# Interface chemistry of a minibinder for a DUF2283 protein

The target was a bacterial DUF2283 domain-containing protein, possibly represented here by a single domain. Its site consisted of several β-strands and adjoining loops, which were approached by a 72-residue minibinder.

Target sequence: MARKMIQDYLKLIPAVKSAPQKYLWSSYDAEADVLYINFKKPSHATDSELTDDDVIIRYEGDAIIGMTILHASKRRDL

Starting binder sequence: GKPHVEVVKDKDGNEIPDPGANDQDYQVYTLFQHMRDKEEKLLKYMSKRHKRLYELLKSGKSYLEAIKEVNQ

No binder was made or assayed; all structures and outcomes were computed predictions. Each trial applied swaps to the current lead, initially the starting binder, and the lead remained unchanged unless stated.

## Around the target's Ser48 and His71

The first trial was Gly20→Pro/Tyr45→Asp. Gly20 had grazed the target's Lys41, while Tyr45 had packed against its Leu70 and His71. The predicted interaction was greatly weakened, and no reliable pose emerged. A charge beside leucine or a stiffened loop could have been responsible.

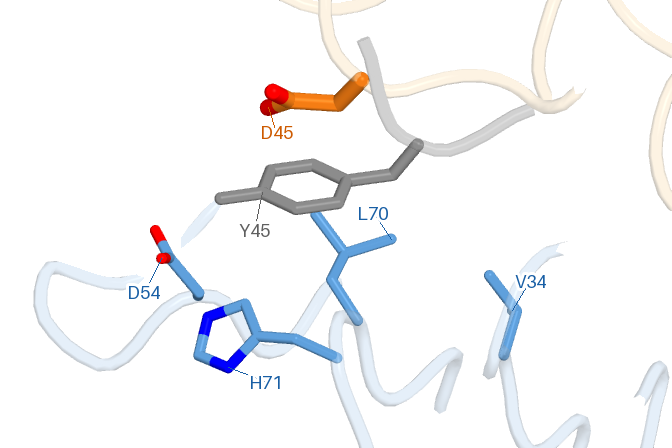
Tyr45→Asp overlaid on the earlier pose near target Leu70 and His71, with the old side chain gray, the new one orange and target residues blue. The close-ups each come from a single predicted structure, whose polar contacts are dashed; some don't hold up in repeat predictions, and the text doesn't count them.

In Met35→Thr/Leu42→Ile, the methionine had lain against target Ser48, Leu50 and Ile56, and the leucine had brushed Ile56. The variant was predicted to bind far less avidly and could not be placed confidently. Short, β-branched threonine may have lacked methionine's reach.

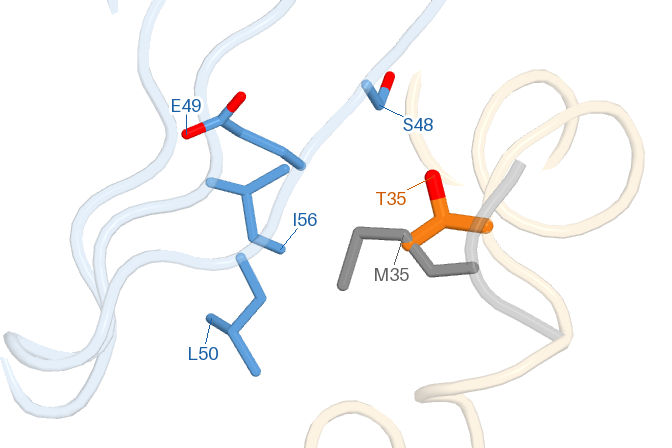
Met35→Thr beside target Ser48, Glu49, Leu50 and Ile56.

His34→Arg/Tyr45→Phe altered the same tyrosine and a histidine that had packed along target Ala45 to Ser48, hydrogen-bonding to the serine's side chain and backbone. The prediction was a large setback, without a settled pose. Phenylalanine kept the ring at 45, so arginine's poor imitation of a compact imidazole seemed the likelier cause.

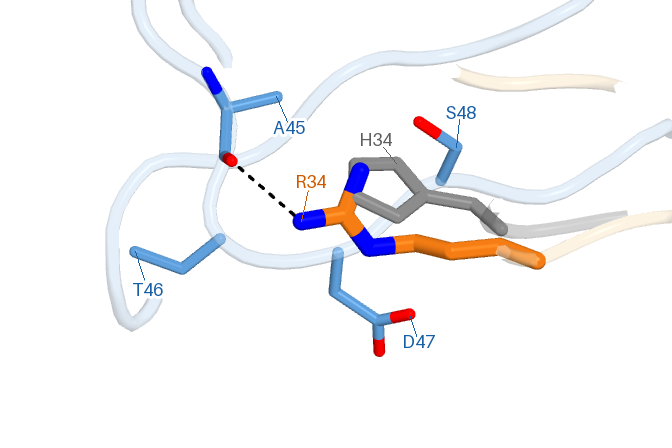
His34→Arg beside target Ala45, Thr46, Asp47 and Ser48.

Gly1→Asp/Tyr45→Asn changed a terminus with no steady contact and again replaced the ring against target Leu70 and His71. The modelled interaction was preserved. Asn45 packed on Leu70 and hydrogen-bonded to His71, while binder Gln27 gained a hydrogen bond to target Thr68. An aromatic residue was evidently dispensable at 45.

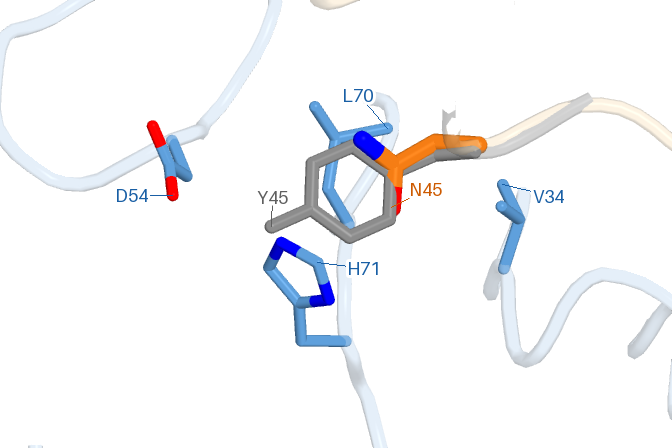
Tyr45→Asn beside target Leu70 and His71.

## The face bearing target Ser27 and Tyr36

Gln24→Arg/Met35→Ala replaced the methionine and a first-helix glutamine that had hydrogen-bonded to target Ser27 and packed on its Tyr36. The variant was expected to bind less avidly than the current lead, and its placement was uncertain. Alanine presumably surrendered much of the packing at 35, although arginine may also have fitted poorly.

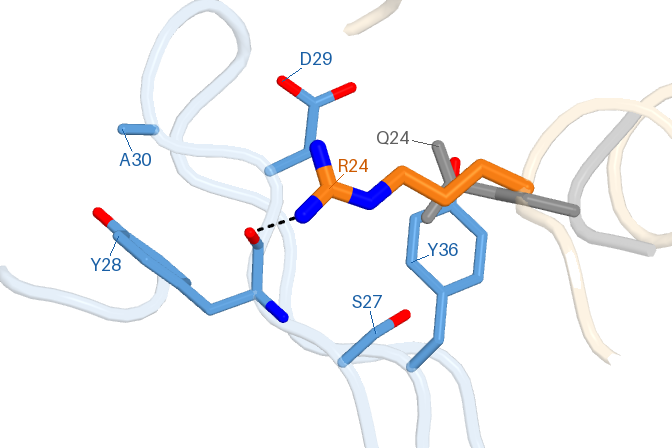
Gln24→Arg beside target Ser27, Asp29 and Tyr36.

Glu6→Asp/Asp23→His changed a loop residue and a first-helix residue, neither in steady contact with the target. The prediction was an improvement, and this became the current lead. His23 packed on target Trp25 and hydrogen-bonded to its Ser27, whereas Asp6 made no lasting contact. An imidazole plausibly suited this aromatic and polar pair better than a carboxylate. Binder Gln27 also bonded to target Thr68, as it had in the neutral Asn45 variant.

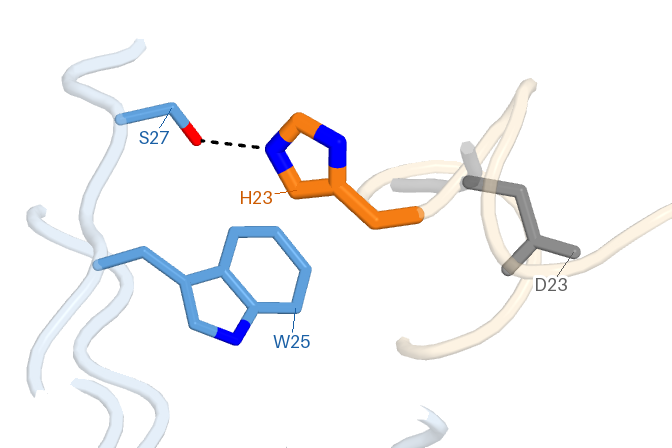
Asp23→His beside target Trp25 and Ser27.

In Gln27→Lys/Leu31→Ala, the glutamine had packed on target Tyr36 and Arg58 and bonded to Thr68, while the leucine had rested on target Ile56. The computed interaction was severely weakened, leaving no dependable pose. Lysine may have been repelled by Arg58 just as alanine withdrew hydrophobic surface.

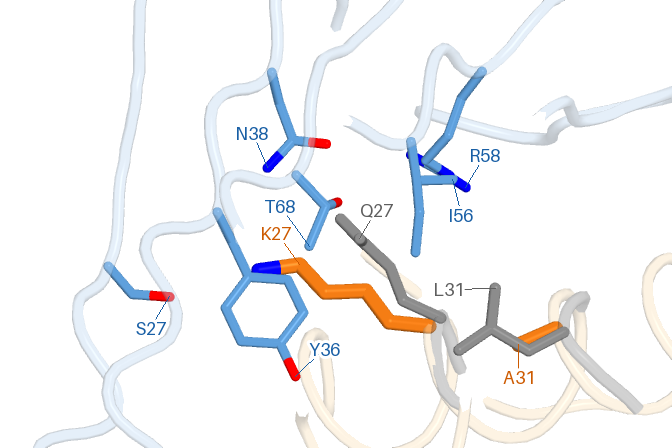
Gln27→Lys/Leu31→Ala overlaid on the earlier pose near target Tyr36, Ile56, Arg58 and Thr68.

## The target's strands and its Glu31 loop

Next came Met35→Ile/His50→Leu. Met35 had by then lain along target Ser48, Glu49 and Leu50, and His50 had only skimmed target Asp29 and Tyr36. Much less avid binding was predicted, with no clear pose. Isoleucine retained hydrophobicity, so its β-branched shape may have mattered, though the swap at 50 could not be excluded.

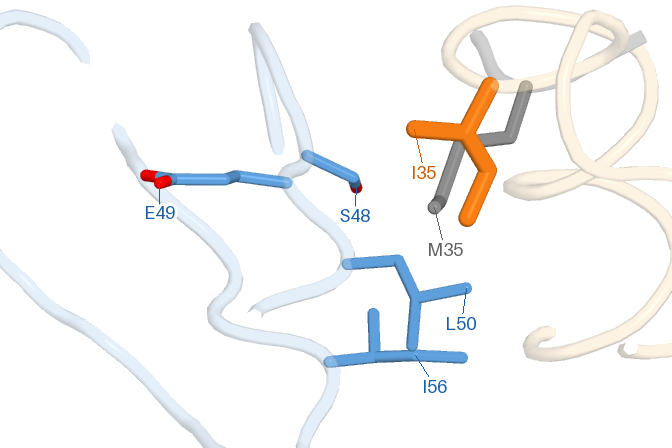
Met35→Ile beside target Ser48, Glu49 and Leu50.

His34→Phe/Lys48→Arg exchanged the histidine bonded to target Ser48 and a lysine whose backbone had bonded to target Glu31. This was a large predicted setback, and the complex was poorly defined. Phenylalanine offered a ring without the nitrogens needed to hydrogen-bond to serine, a plausible explanation.

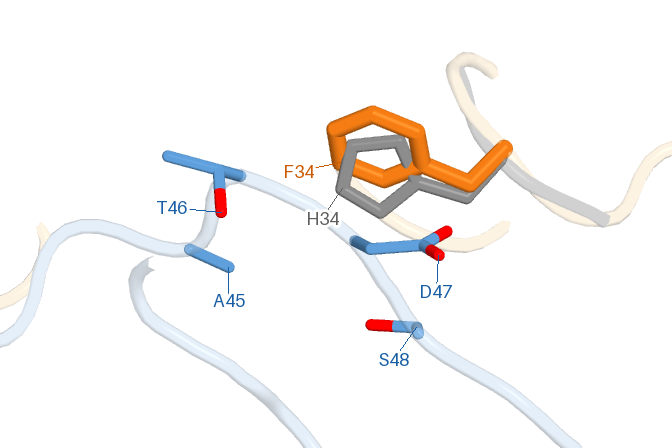
His34→Phe beside target Ala45, Thr46, Asp47 and Ser48.

Gln27→Trp/Met46→Tyr put aromatic rings in place of the glutamine between target Tyr36, Arg58 and Thr68 and a methionine that had grazed target Ala32. The modelled interaction was greatly weakened, with no trustworthy arrangement. An indole may have been too bulky for the glutamine's niche.

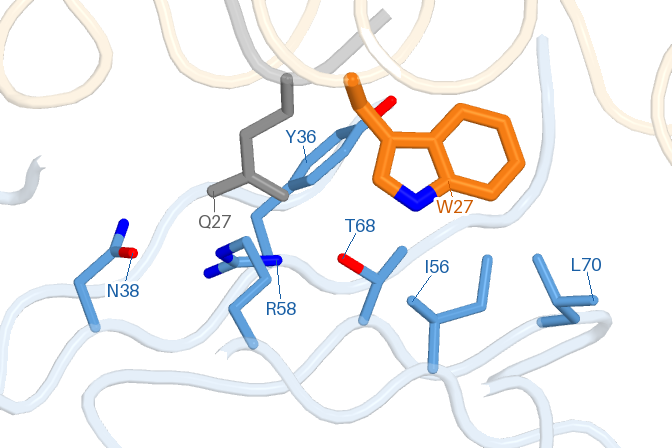
Gln27→Trp among target Tyr36, Asn38, Arg58 and Thr68.

In Lys41→Asn/Lys48→Arg, Lys41 had formed a salt bridge with target Asp54, and Lys48 its backbone bond to target Glu31. The variant was predicted to bind far less avidly and lacked a reliable pose. Asparagine could not supply the charge for the bridge, but Arg48, now present in two setbacks, was also suspect.

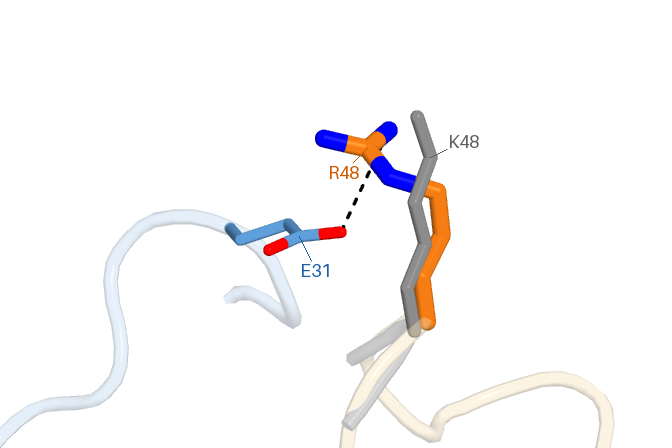
Lys48→Arg beside target Glu31.

Gln24→Lys/Leu31→Ala revisited the glutamine on target Ser27 and Tyr36 and the leucine on target Ile56. The prediction was a setback. Lys24 kept both contacts, but Ala31 scarcely reached Ile56, and binder Gln27 lost its bond to target Thr68. Diminished packing at 31 was the likelier cause. Because a pose survived with Ala31 here, Lys27 had probably contributed to the earlier, larger loss.

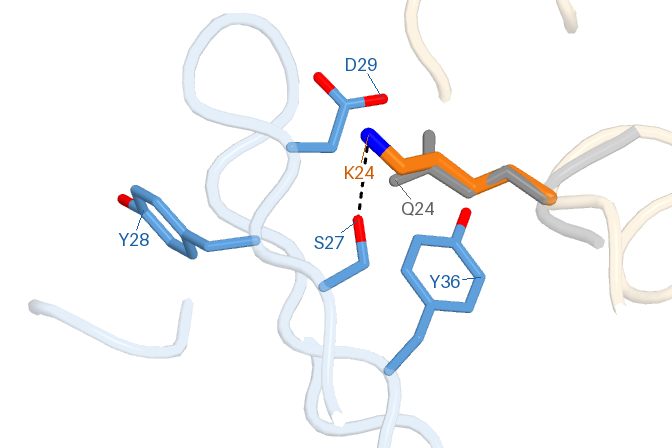
Gln24→Lys beside target Ser27, Asp29 and Tyr36.

Gln27→Asn/Lys38→Tyr shortened the amide bonded to target Thr68 and replaced a loop lysine that had packed on target Leu50. The computed interaction was sharply weakened, and no pose was convincing. Asparagine may have fallen short of Thr68, or the rigid tyrosine may have fitted badly.

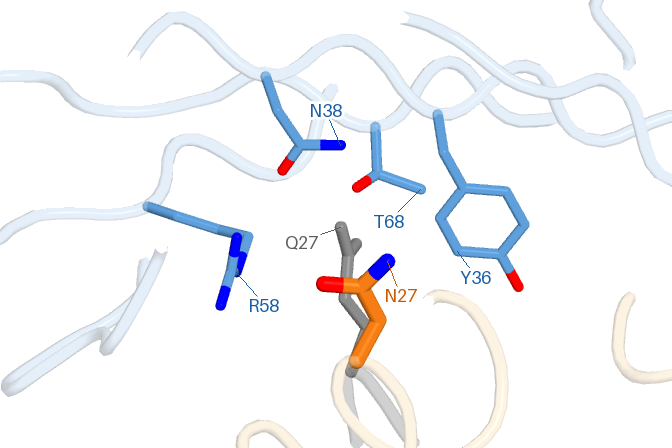
Gln27→Asn overlaid on the earlier pose near target Tyr36, Asn38, Arg58 and Thr68.

In Tyr26→Asp/Lys41→Arg, the tyrosine had packed on target His44 and the lysine had paired with target Asp54. Binding was expected to be much less avid, and the placement was unresolved. Since arginine preserved the charge, loss of the ring at 26 was a reasonable suspect, although salt-bridge geometry might also have suffered.

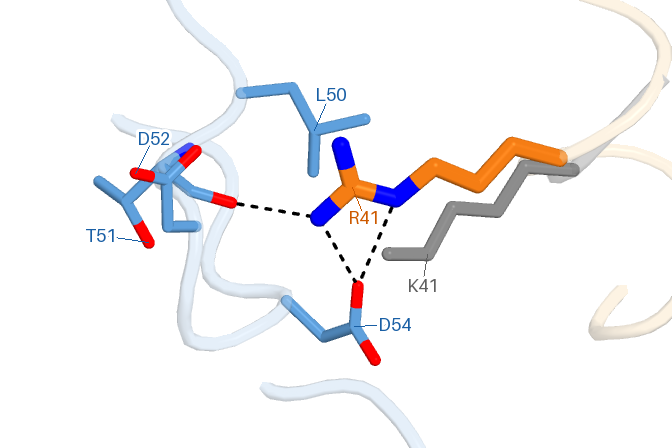
Lys41→Arg beside target Leu50, Asp52 and Asp54.

## Around target Leu50 and Ile56

Phe32→Tyr/Met35→Leu changed a helix residue without steady target contact and the methionine along target Ser48 to Leu50. The prediction was an improvement, and both swaps entered the current lead. Leu35 packed on Ser48 and Glu49, Tyr32 still made no stable contact, and binder His34 regained its bond to the Ser48 backbone. Leucine, longer than alanine and lacking the β-branch of threonine or isoleucine, may have seated this region better, although its effect was not isolated.

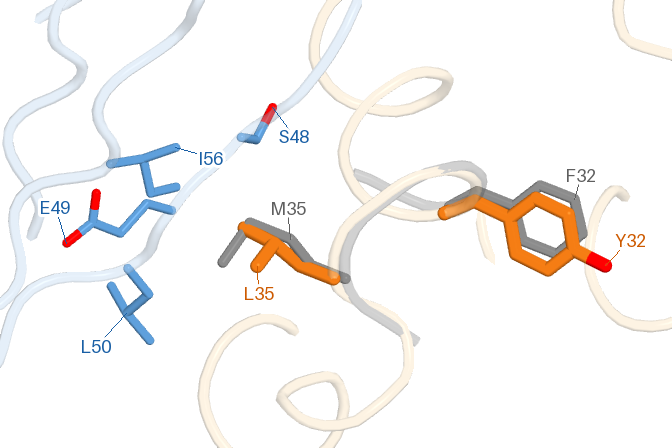
Met35→Leu, from Phe32→Tyr/Met35→Leu, beside target Ser48, Glu49, Leu50 and Ile56.

Lys38→Tyr/Tyr45→Glu replaced the residues lying on target Leu50 and on target Leu70 and His71, respectively. The modelled interaction was greatly weakened, without a credible pose. Neutral asparagine had been tolerated at 45, so the acid may have been unfavorable, but Tyr38 had also accompanied an earlier loss.

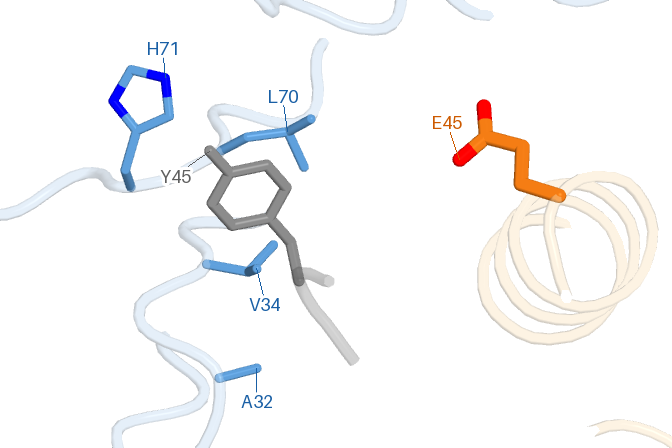
Tyr45→Glu overlaid on the earlier pose near target Val34, Leu70 and His71.

In Gln24→Tyr/Leu42→Gln, the glutamine had engaged target Ser27 and Tyr36, and the leucine had come to pack on target Ile56. The variant was predicted to bind far less avidly and could not be positioned reliably. A ring may have crowded position 24, or an amide may have suited the hydrophobic surroundings of 42 poorly.

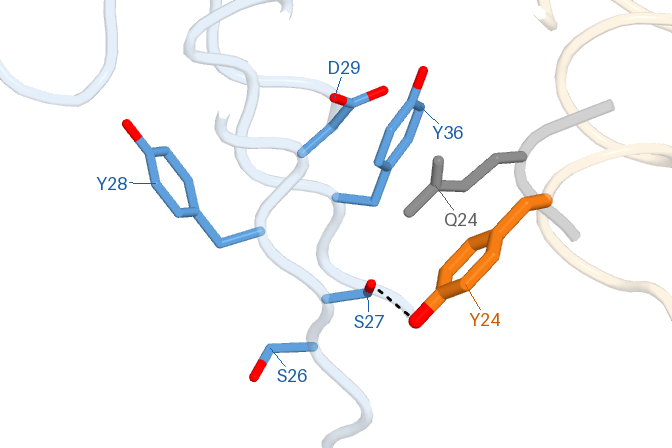
Gln24→Tyr beside target Ser27, Asp29 and Tyr36.

Pro19→Ser/Leu31→Trp exchanged a loop proline that had packed on target Ser43 and His44 and the leucine on target Ile56. The prediction was an improvement, and the variant became the current lead. Ser19 made no steady contact, while Trp31 packed on Ile56. Binder Leu35 gained contact with Ile56 as Leu42 lost it, and binder Gln27 packed on target Thr68 but lost a hydrogen bond to Asn38. The indole probably covered this hydrophobic patch more fully, consistent with the setbacks involving alanine, though serine may have contributed.

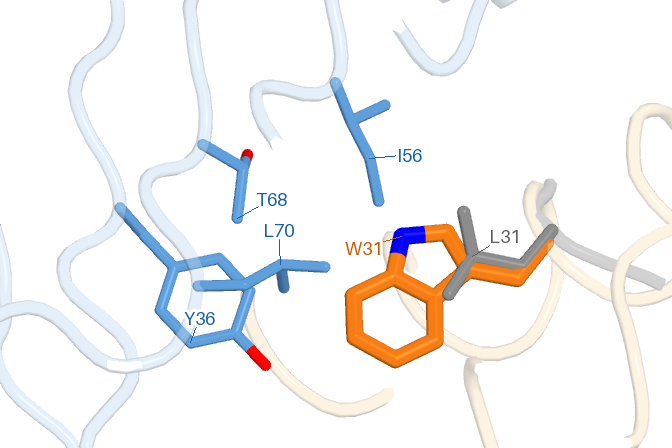
Leu31→Trp beside target Tyr36, Ile56, Thr68 and Leu70.

## What the target wanted from a binder

The best design overall carried Glu6→Asp/Pro19→Ser/Asp23→His/Leu31→Trp/Phe32→Tyr/Met35→Leu. It was predicted to be far better than the start, with a confidently modelled interface.

Final binder sequence: GKPHVDVVKDKDGNEIPDSGANHQDYQVYTWYQHLRDKEEKLLKYMSKRHKRLYELLKSGKSYLEAIKEVNQ

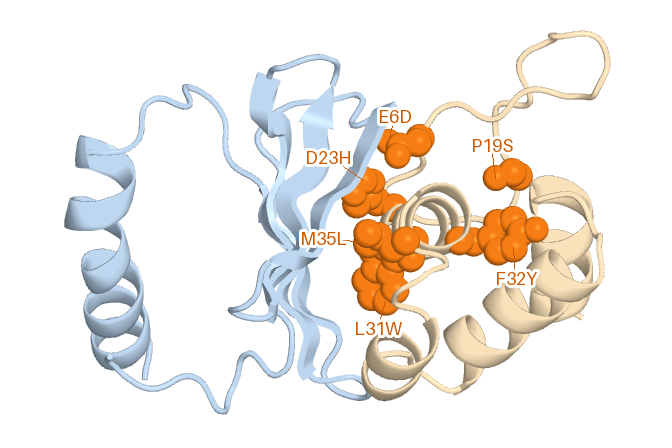
The final complex, with the target pale blue, the binder pale orange and side chains differing from the start as orange spheres.

Because swaps came in pairs, preferences at single positions remained inferences. Along the binder's first helix, the predictions favored histidine at 23 against target Trp25, glutamine at 24 for target Ser27 and Tyr36, and a ring at 26 against target His44. They also favored a full-length neutral amide at 27 for target Thr68, a large hydrophobe at 31 over target Ile56, and histidine at 34 bonding to target Ser48.

Beyond that helix, they favored leucine at 35, lysine at 38 on target Leu50, and lysine at 41 paired with target Asp54. Position 45 accepted tyrosine or asparagine against target Leu70 and His71, and Lys48 bonded through its backbone to target Glu31.

The predictions argued against replacing binder Gln27 or His34, shrinking position 31, and placing small or β-branched residues at 35. Tyrosine at 38, acids at 45 and arginine at 48 likewise appeared only in variants predicted to bind much more weakly.